The target is a putative pterin-4-alpha-carbinolamine dehydratase from cyanobacteria. Its site is a mostly helical surface that mixes aliphatic and charged side chains, and the binder is an antibody Fv.

Target sequence: MATPAPLSKEELNVALSQISDWSIKDGKLHRQFQFASFVEAFGFMSSVALVAEAAGHHPEWFNVYNRVTIDLTTHDAGGITSKDIELASKVDKLAK

Starting design: VH: QVQLQQSGTELVMPGASVKMSCKASGYTFILDDMHWVKQRPGQGLEWIGSIFLSNGRISHNEKFKGKATLTVDESSSTAYMQLSSLTSEDSAVYFCSRESLVDENSNYWGQGTSVTVSS VL: DIVLTQSPAILSVSPGERVSFSCRASQNVLKFLHWYQQRTNESPRLIIKYAKDLQSGIPSRFSGSGSGTDFTLSINSVESEDIADYYCQQEFGLPRTFGGGTKLELK

Computed backbone of the complex, before any changes:
Amino acid sequence: MATPAPLSKEELNVALSQISDWSIKDGKLHRQFQFASFVEAFGFMSSVALVAEAAGHHPEWFNVYNRVTIDLTTHDAGGITSKDIELASKVDKLAK
Amino acid sequence: QVQLQQSGTELVMPGASVKMSCKASGYTFILDDMHWVKQRPGQGLEWIGSIFLSNGRISHNEKFKGKATLTVDESSSTAYMQLSSLTSEDSAVYFCSRESLVDENSNYWGQGTSVTVSS
Amino acid sequence: DIVLTQSPAILSVSPGERVSFSCRASQNVLKFLHWYQQRTNESPRLIIKYAKDLQSGIPSRFSGSGSGTDFTLSINSVESEDIADYYCQQEFGLPRTFGGGTKLELK
Repeated sequence: MATPAPLSKEELNVALSQISDWSIKDGKLHRQFQFASFVEAFGFMSSVALVAEAAGHHPEWFNVYNRVTIDLTTHDAGGITSKDIELASKVDKLAK
Repeated sequence: QVQLQQSGTELVMPGASVKMSCKASGYTFILDDMHWVKQRPGQGLEWIGSIFLSNGRISHNEKFKGKATLTVDESSSTAYMQLSSLTSEDSAVYFCSRESLVDENSNYWGQGTSVTVSS
Repeated sequence: DIVLTQSPAILSVSPGERVSFSCRASQNVLKFLHWYQQRTNESPRLIIKYAKDLQSGIPSRFSGSGSGTDFTLSINSVESEDIADYYCQQEFGLPRTFGGGTKLELK
């Protein structure tokens, strides 16, 4: 499947209005999550891993105890694409 | 293969409430949304809202926020929708629809629950 | 709310003809536009996801195209089983919204 083109600034602004807890940091979609415990953070990451693998699109992320930081970008496109927006939306559902 | 079985036809009086169910059977992955959709004759389809089955996260169409209440019974994999303060505008067929976050070909619909609000 | 406008309201065609359904969004929805088929007295059935992705079990005569605000569903050779109402639906913004539908009927 062909790599989608990077979103224009206008398209990105429109997309961010729908995923308002995400921001742009260093050219990537960025969000930090905090959970009540490490186990909950790990469970969240495990669910994100399943969703990411099914989509064939994976986050850059790290975890310290109950905090998970996620950055999304499409390396082959050199920027943020609709694949990143789609994954961000799904990640938000997993983070209740 | 997942099947969605919805509760039966409801004949109700104006001002009453009705609670309908949507039960999933077959293999069910917990990374699923249950959506509810209204269809009045000749008026197409209208999204009511959704509930994420594993954690209860709700997304509502604001038009239905005071009308429809979405819940899930974790032990039976059954989603519920309660409609309150019924009027003739609520007479419709109501569908549940299951979507998976991990299977893009997984979009299943129940058979619909018909609600008729009569005087 | 994002309004989806489908045209025409009714398509009358002969078997074997190519037919196209139009859906126009009131704002940019990127690729987050889906197509449903609903036969008389049946539940809706997802046929195209993300503008172009044909769903499992849907005949290859169905295809989707477009992005942004203008989307097209096509059937390259209509069969009698294709007689149904067709709806576009966007999932870019909340609430999700459906178009008003296009009825496909045989001449």

All structures and changes in binding described here are computed predictions, not experimental observations. H: and L: mark the binder's heavy and light chains, unprefixed residues belong to the target, and numbering is sequential along each chain. Each mutant is compared with the parent sequence, the best design so far.

H:Asp33 rests against Lys93 and forms a salt bridge with it. Does H:Asp33→Glu improve, impair or maintain binding? It likely maintains binding, and the edit is not kept. The longer side chain still pairs with Lys93, which suggests that either acid can supply the charge.

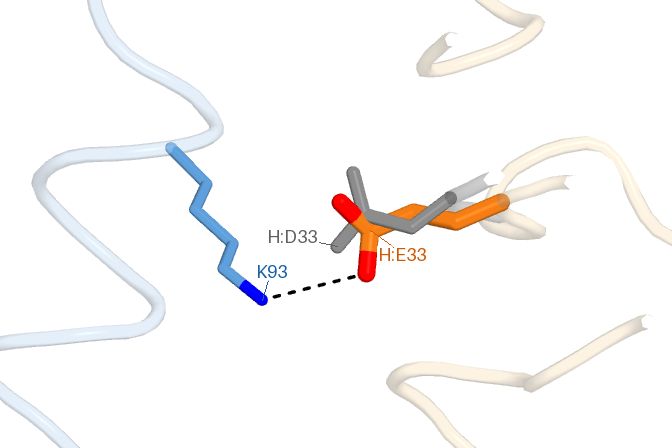
H:Asp33→Glu beside Lys93, with the old side chain gray, the new one orange and the target's residues blue. Here and below, any dashes link polar atoms that lie close in one sampled model; the text counts only contacts that most of the models share.

H:Asp33 pairs with Lys93, H:Val102 touches Leu50 and Val51, and L:Phe32 lies against Ile85 and Glu86. Is the mutant with H:Asp33→Tyr, H:Val102→Glu and L:Phe32→Asp a tighter or looser binder? Far looser, by prediction. No reliable pose emerges, but removing a salt bridge and placing acids beside a hydrophobic patch and Glu86 could all contribute.

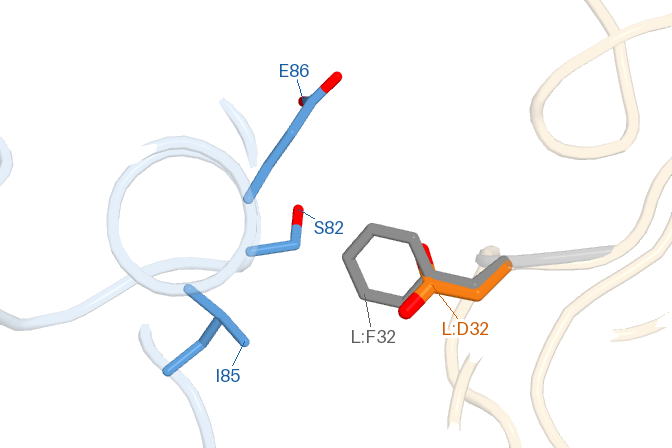
L:Phe32→Asp laid onto the earlier pose, near Ser82, Ile85 and Glu86.

H:Gly56 grazes Lys96, H:Leu101 sits among Val51, Lys90, Lys93 and Leu94, and L:Tyr50 hydrogen-bonds to Glu86. How should H:Gly56→Asn, H:Leu101→Ile and L:Tyr50→Trp together rank against the parent sequence? Far below it in predicted binding. The pose is uncertain. Isoleucine branches nearer the backbone and may fit poorly, while tryptophan adds bulk and lacks the tyrosine hydroxyl.

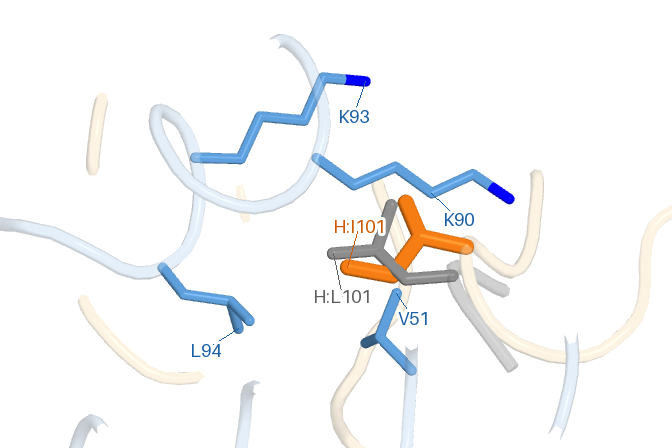
H:Leu101→Ile among Val51, Lys90, Lys93 and Leu94.

H:Leu31 touches Leu50, L:Phe92 covers Val14, Ala15 and Gln18, and L:Gly93 just reaches Gln18. What do H:Leu31→Trp, L:Phe92→Tyr and L:Gly93→Leu do to binding? They likely impair it severely. The mutant cannot be placed with confidence. All three residues grow, so crowding is a plausible cause.

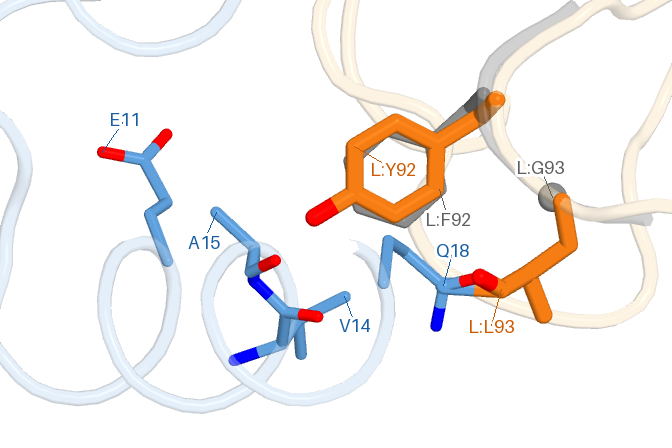
L:Phe92→Tyr and L:Gly93→Leu near Glu11, Val14, Ala15 and Gln18.

H:Arg57, in CDR-H2, hydrogen-bonds to the Asp92 backbone and leans on Lys93. Does H:Arg57→Phe give a tighter or looser binder? Tighter, by prediction, and it becomes the parent sequence. The ring lies against Lys96, while H:Asn55 shifts its hydrogen bond from the Lys93 backbone to that of Lys96. Phenylalanine probably suits this spot because it can cover a lysine's hydrocarbon stem without bringing another positive charge.

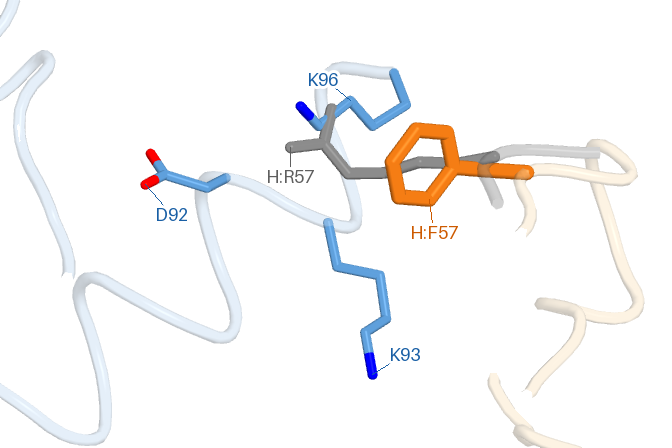
H:Arg57→Phe beside Asp92, Lys93 and Lys96.

H:Phe57 now touches Lys96, H:Val102 meets Leu50 and Val51, and L:Gly93 brushes Gln18. Where does the mutant with H:Phe57→Val, H:Val102→Trp and L:Gly93→Tyr rank? Far below the parent sequence in computed binding, with no dependable pose. It gives up the newly gained ring and adds two others where there may be little room.

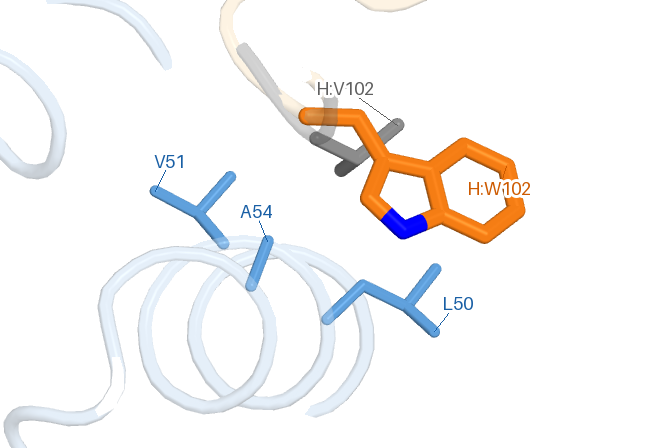
H:Val102→Trp near Leu50, Val51 and Ala54.

H:Phe52 rests on Lys93 and Leu94, and L:Leu30 on Glu11. Do H:Phe52→Tyr and L:Leu30→Tyr improve, impair or maintain binding? They likely impair it. The binder adopts a different pose, with H:Tyr52 touching Leu7 and hydrogen-bonding to Glu11, and L:Tyr30 meeting Ser47, Leu50 and Leu94. The original arrangement may not accommodate one or both tyrosines.

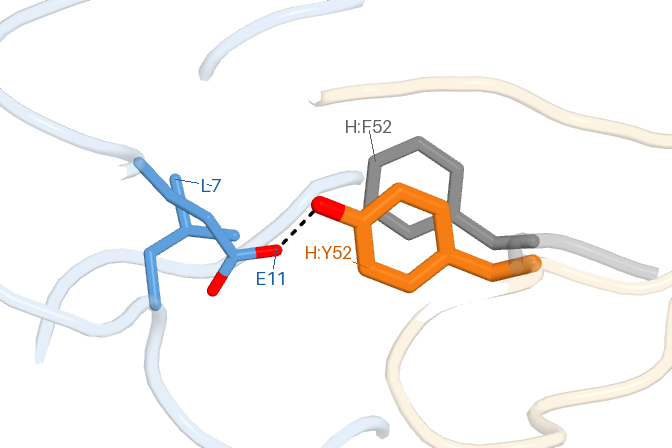
H:Phe52→Tyr near Leu7 and Glu11, with the old binder laid onto the new pose.

L:Lys31 grazes Ser82, L:Phe32 contacts Ile85 and Glu86, and L:Phe92 covers Val14, Ala15 and Gln18. Is binding tighter or looser with L:Lys31→Asn, L:Phe32→Thr and L:Phe92→Asn? It is expected to be much looser. No trustworthy pose is found, but trading two rings for small polar groups probably strips away much of the light chain's packing.

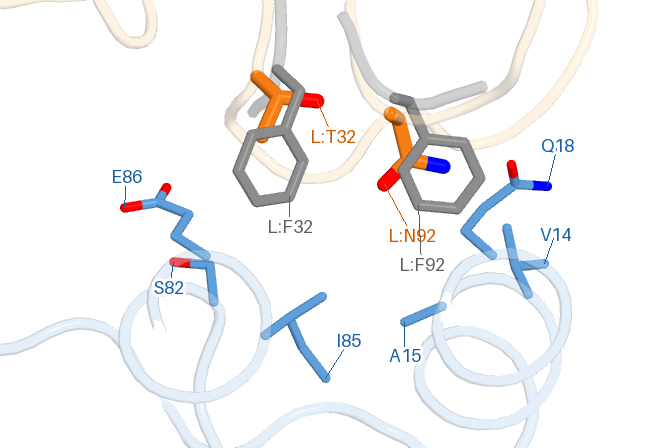
L:Phe92→Asn and L:Phe32→Thr with Val14, Ala15, Gln18, Ser82, Ile85 and Glu86.

H:Phe52 and H:Leu101 both touch Lys93 and Leu94, and H:Leu101 also reaches Val51 and Lys90. How should H:Phe52→Pro with H:Leu101→Gly rank? Below the parent sequence in predicted binding. The pose changes, leaving H:Pro52 without a stable contact and the H:Gly101 backbone hydrogen-bonded to Gln32. The two lost hydrophobic side chains presumably helped hold the heavy chain in place.

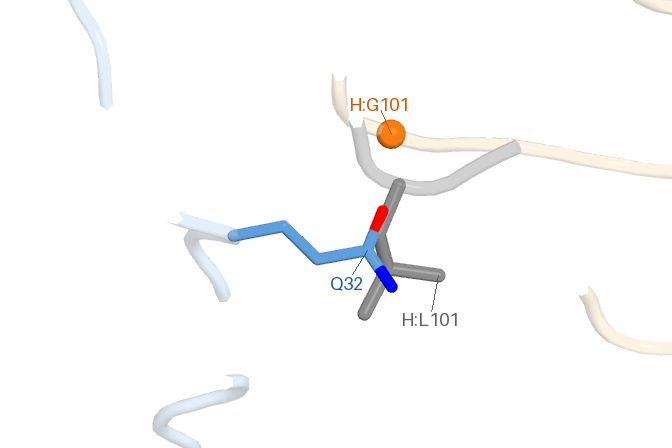
H:Leu101→Gly near Gln32, with the old binder laid onto the new pose.

H:Asp33 pairs with Lys93, H:Phe52 touches Lys93 and Leu94, and H:Ser54 has no lasting contact. How do H:Asp33→Glu, H:Phe52→Leu and H:Ser54→Leu affect binding? They likely improve it, and all three are carried forward. H:Glu33 keeps the salt bridge, H:Leu52 lies against Lys93, and H:Leu54 skims Ser47 and Leu94. H:Leu101 gains a backbone hydrogen bond to Lys90 but leaves Val51 and Lys93. Since the glutamate alone was neutral, the gain probably involves one or both leucines, perhaps through a better seating of the loops.

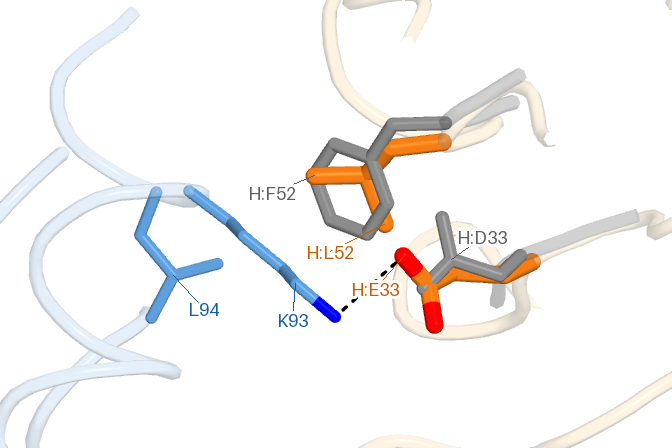
H:Phe52→Leu and H:Asp33→Glu beside Lys93 and Leu94.

L:Leu30 touches Glu11, L:Lys31 touches Ser82, and L:Leu94 brushes Gln18. Do L:Leu30→Arg, L:Lys31→Leu and L:Leu94→His make a tighter or looser binder? A far looser one, as modelled. L:Arg30 forms a salt bridge with Glu11 and hydrogen-bonds to the Ala5 and Pro6 backbones, and the L:His94 backbone bonds to Gln18. However, L:Leu31 has no steady partner and L:Phe92 loses Val14, Ala15 and Gln18. The new polar contacts apparently cannot repay the lost packing.

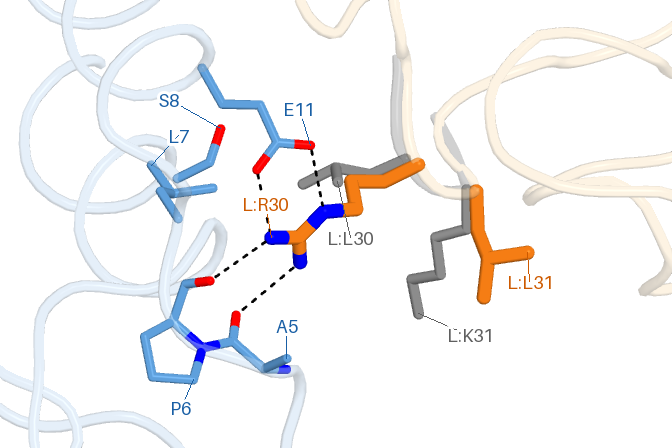
L:Leu30→Arg and L:Lys31→Leu near Ala5, Pro6 and Glu11, with the old binder laid onto the new pose.

L:Phe92, in CDR-L3, lies across Val14, Ala15 and Gln18. Where does L:Phe92→Tyr alone rank? Below the parent sequence in predicted binding. Tyrosine keeps Val14 and Ala15 and hydrogen-bonds to the Ala15 backbone, but loses Gln18. Taking its hydroxyl out of water may cost more than the new bond returns.

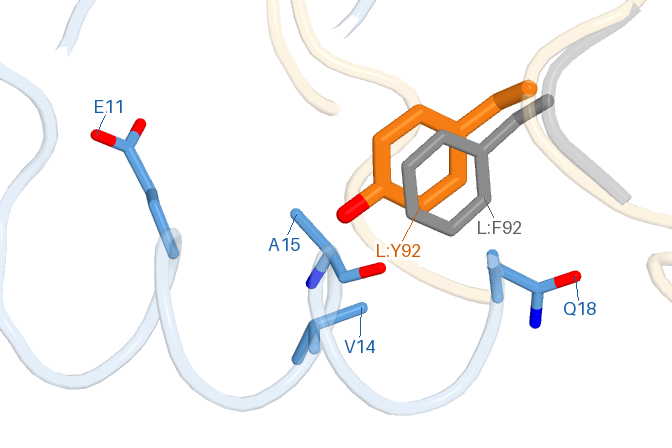
L:Phe92→Tyr beside Glu11, Val14, Ala15 and Gln18.

L:Gln27 has no stable target contact, while L:Phe92 covers that same patch. Do L:Gln27→Thr and L:Phe92→Gln improve, impair or maintain binding? They likely impair it. L:Thr27 still finds no partner. L:Gln92 touches Val14 and hydrogen-bonds to its backbone but gives up Ala15 and Gln18, and H:Val102 loses Leu50. Again, the patch seems to prefer nonpolar cover to a hydrogen bond.

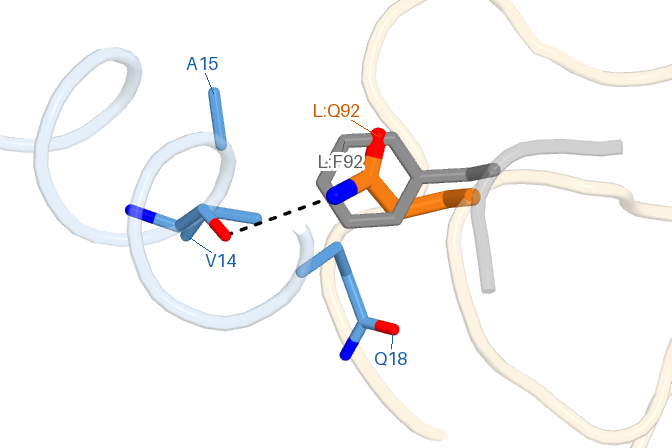
L:Phe92→Gln beside Val14, Ala15 and Gln18.

L:Phe32, in CDR-L1, rests on Ser82 and Glu86, and L:Gly93 grazes Gln18. Is the mutant with L:Phe32→Tyr and L:Gly93→Ala tighter or looser? Tighter, by prediction, and both edits are kept. L:Tyr32 stays against Glu86 and now hydrogen-bonds to it, while L:Ala93 still only brushes Gln18. L:Asn28 and L:Leu30 gain contact with Val14, L:Leu30 takes over Ala15 from L:Phe92, and H:Leu101 loses its packing against Lys90. A hydroxyl donating to a carboxylate is a plausible source of the gain, though the alanine may contribute.

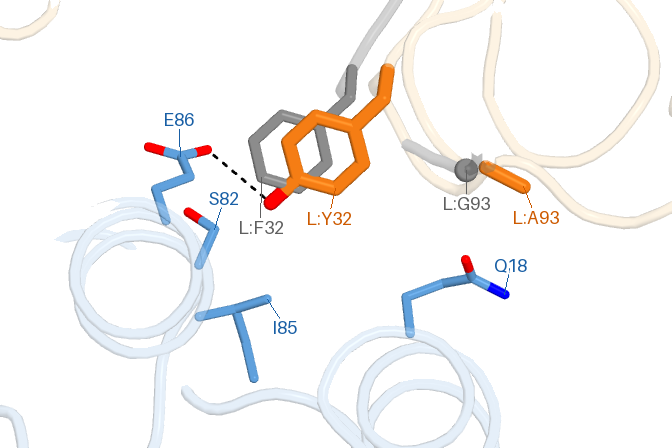
L:Phe32→Tyr and L:Gly93→Ala with Gln18, Ser82, Ile85 and Glu86.

H:Leu54 skims Ser47 and Leu94, H:Glu104 forms a salt bridge with Lys90, and L:Phe92 touches Val14 and Gln18. How should H:Leu54→Ile, H:Glu104→Asp and L:Phe92→Leu together rank? Above the parent sequence in computed binding, so this mutant replaces it. All three positions keep their partners and H:Leu101 settles back against Lys90, although H:Asp104 sits near the like-charged Glu86. These small shifts do not clearly explain the gain.

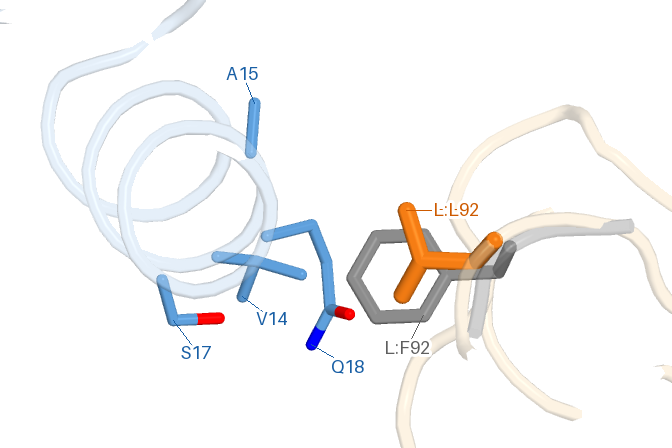
L:Phe92→Leu beside Val14, Ala15, Ser17 and Gln18.

H:Asn55 hydrogen-bonds to the Lys93 and Lys96 backbones, L:Asn28 touches Val14, and L:Tyr50 just reaches Glu86. What do H:Asn55→Ile, L:Asn28→Lys and L:Tyr50→Phe do to binding? They likely impair it greatly. H:Ile55 contacts Leu94 and Lys96, L:Lys28 adds a salt bridge to Glu10, and L:Phe50 still grazes Glu86. Elsewhere, L:Leu30 loses Ala15 and L:Lys31 loses its hydrogen bond to Ser82. Isoleucine cannot replace the amide's bonds to the target backbone, which may account for part of the drop.

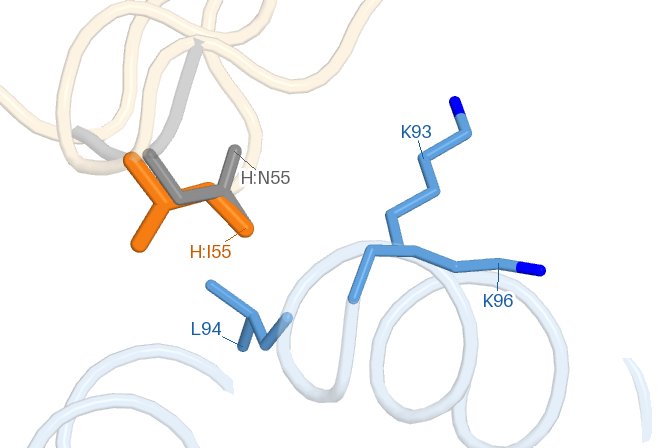
H:Asn55→Ile beside Lys93, Leu94 and Lys96.

H:Glu33 pairs with Lys93, H:Phe57 covers Lys93 and Lys96, and H:Leu101 touches Lys90 and Leu94, with a backbone hydrogen bond to Lys90. Is binding tighter or looser with H:Glu33→Leu, H:Phe57→Ile and H:Leu101→Val? It is predicted to be far looser. H:Leu33 touches Lys93, H:Ile57 meets Ala95 and Lys96, and H:Val101 meets Val51, Lys90 and Leu94. The original salt bridge, the backbone bond to Lys90 and the H:Asn55 bond to Lys93 all disappear. H:Glu99 pairs with Lys93 instead, but neither this nor the nonpolar contact seems to compensate.

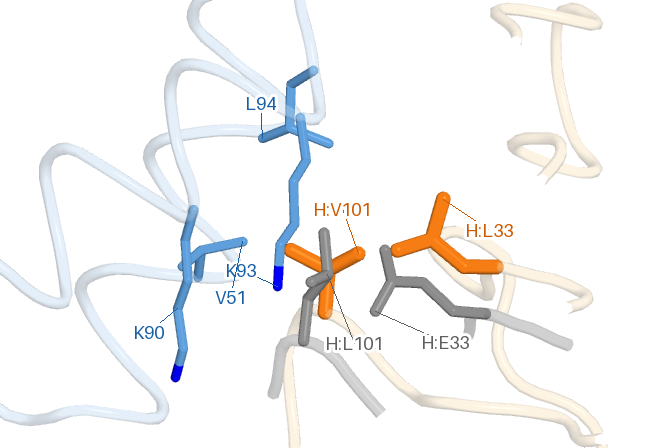
H:Leu101→Val and H:Glu33→Leu among Val51, Lys90, Lys93 and Leu94.

The best design overall carries H:Asp33→Glu, H:Phe52→Leu, H:Ser54→Ile, H:Arg57→Phe, H:Glu104→Asp, L:Phe32→Tyr, L:Phe92→Leu and L:Gly93→Ala. It is predicted to bind far better than the starting design, and its interface is modelled with confidence.

Final design: VH: QVQLQQSGTELVMPGASVKMSCKASGYTFILDEMHWVKQRPGQGLEWIGSILLINGFISHNEKFKGKATLTVDESSSTAYMQLSSLTSEDSAVYFCSRESLVDDNSNYWGQGTSVTVSS VL: DIVLTQSPAILSVSPGERVSFSCRASQNVLKYLHWYQQRTNESPRLIIKYAKDLQSGIPSRFSGSGSGTDFTLSINSVESEDIADYYCQQELALPRTFGGGTKLELK

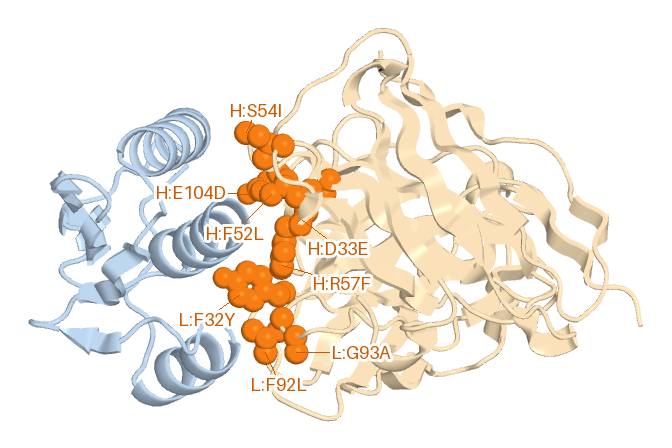
The whole final complex, with the target pale blue, the binder pale orange and side chains that differ from the start as orange spheres.

Around Lys90, Lys93 and Lys96, the predictions favor a heavy chain that engages charge, hydrocarbon stem and backbone together. That means acids at H:33 and H:104, a leucine at H:52, phenylalanine rather than arginine at H:57, and a hydrogen-bonding asparagine at H:55. Across Leu50, Val51, Ala54 and Leu94, they favor the moderately sized aliphatic side chains of H:Leu31, H:Leu101 and H:Val102.

On the light chain, they favor L:Lys31 and L:Tyr32 as partners for Glu86, and nonpolar cover over Val14 and its neighbors from L:Leu30 and a leucine or phenylalanine at L:92. They disfavor polar groups at L:92, even ones that gain a hydrogen bond. With less certainty, because these edits came in combinations, they also disfavor bulky rings at H:31, H:102 and L:93, an acid at L:32, replacing H:Leu101, and exchanging the polar side chains at H:33 and H:55 for hydrophobic ones.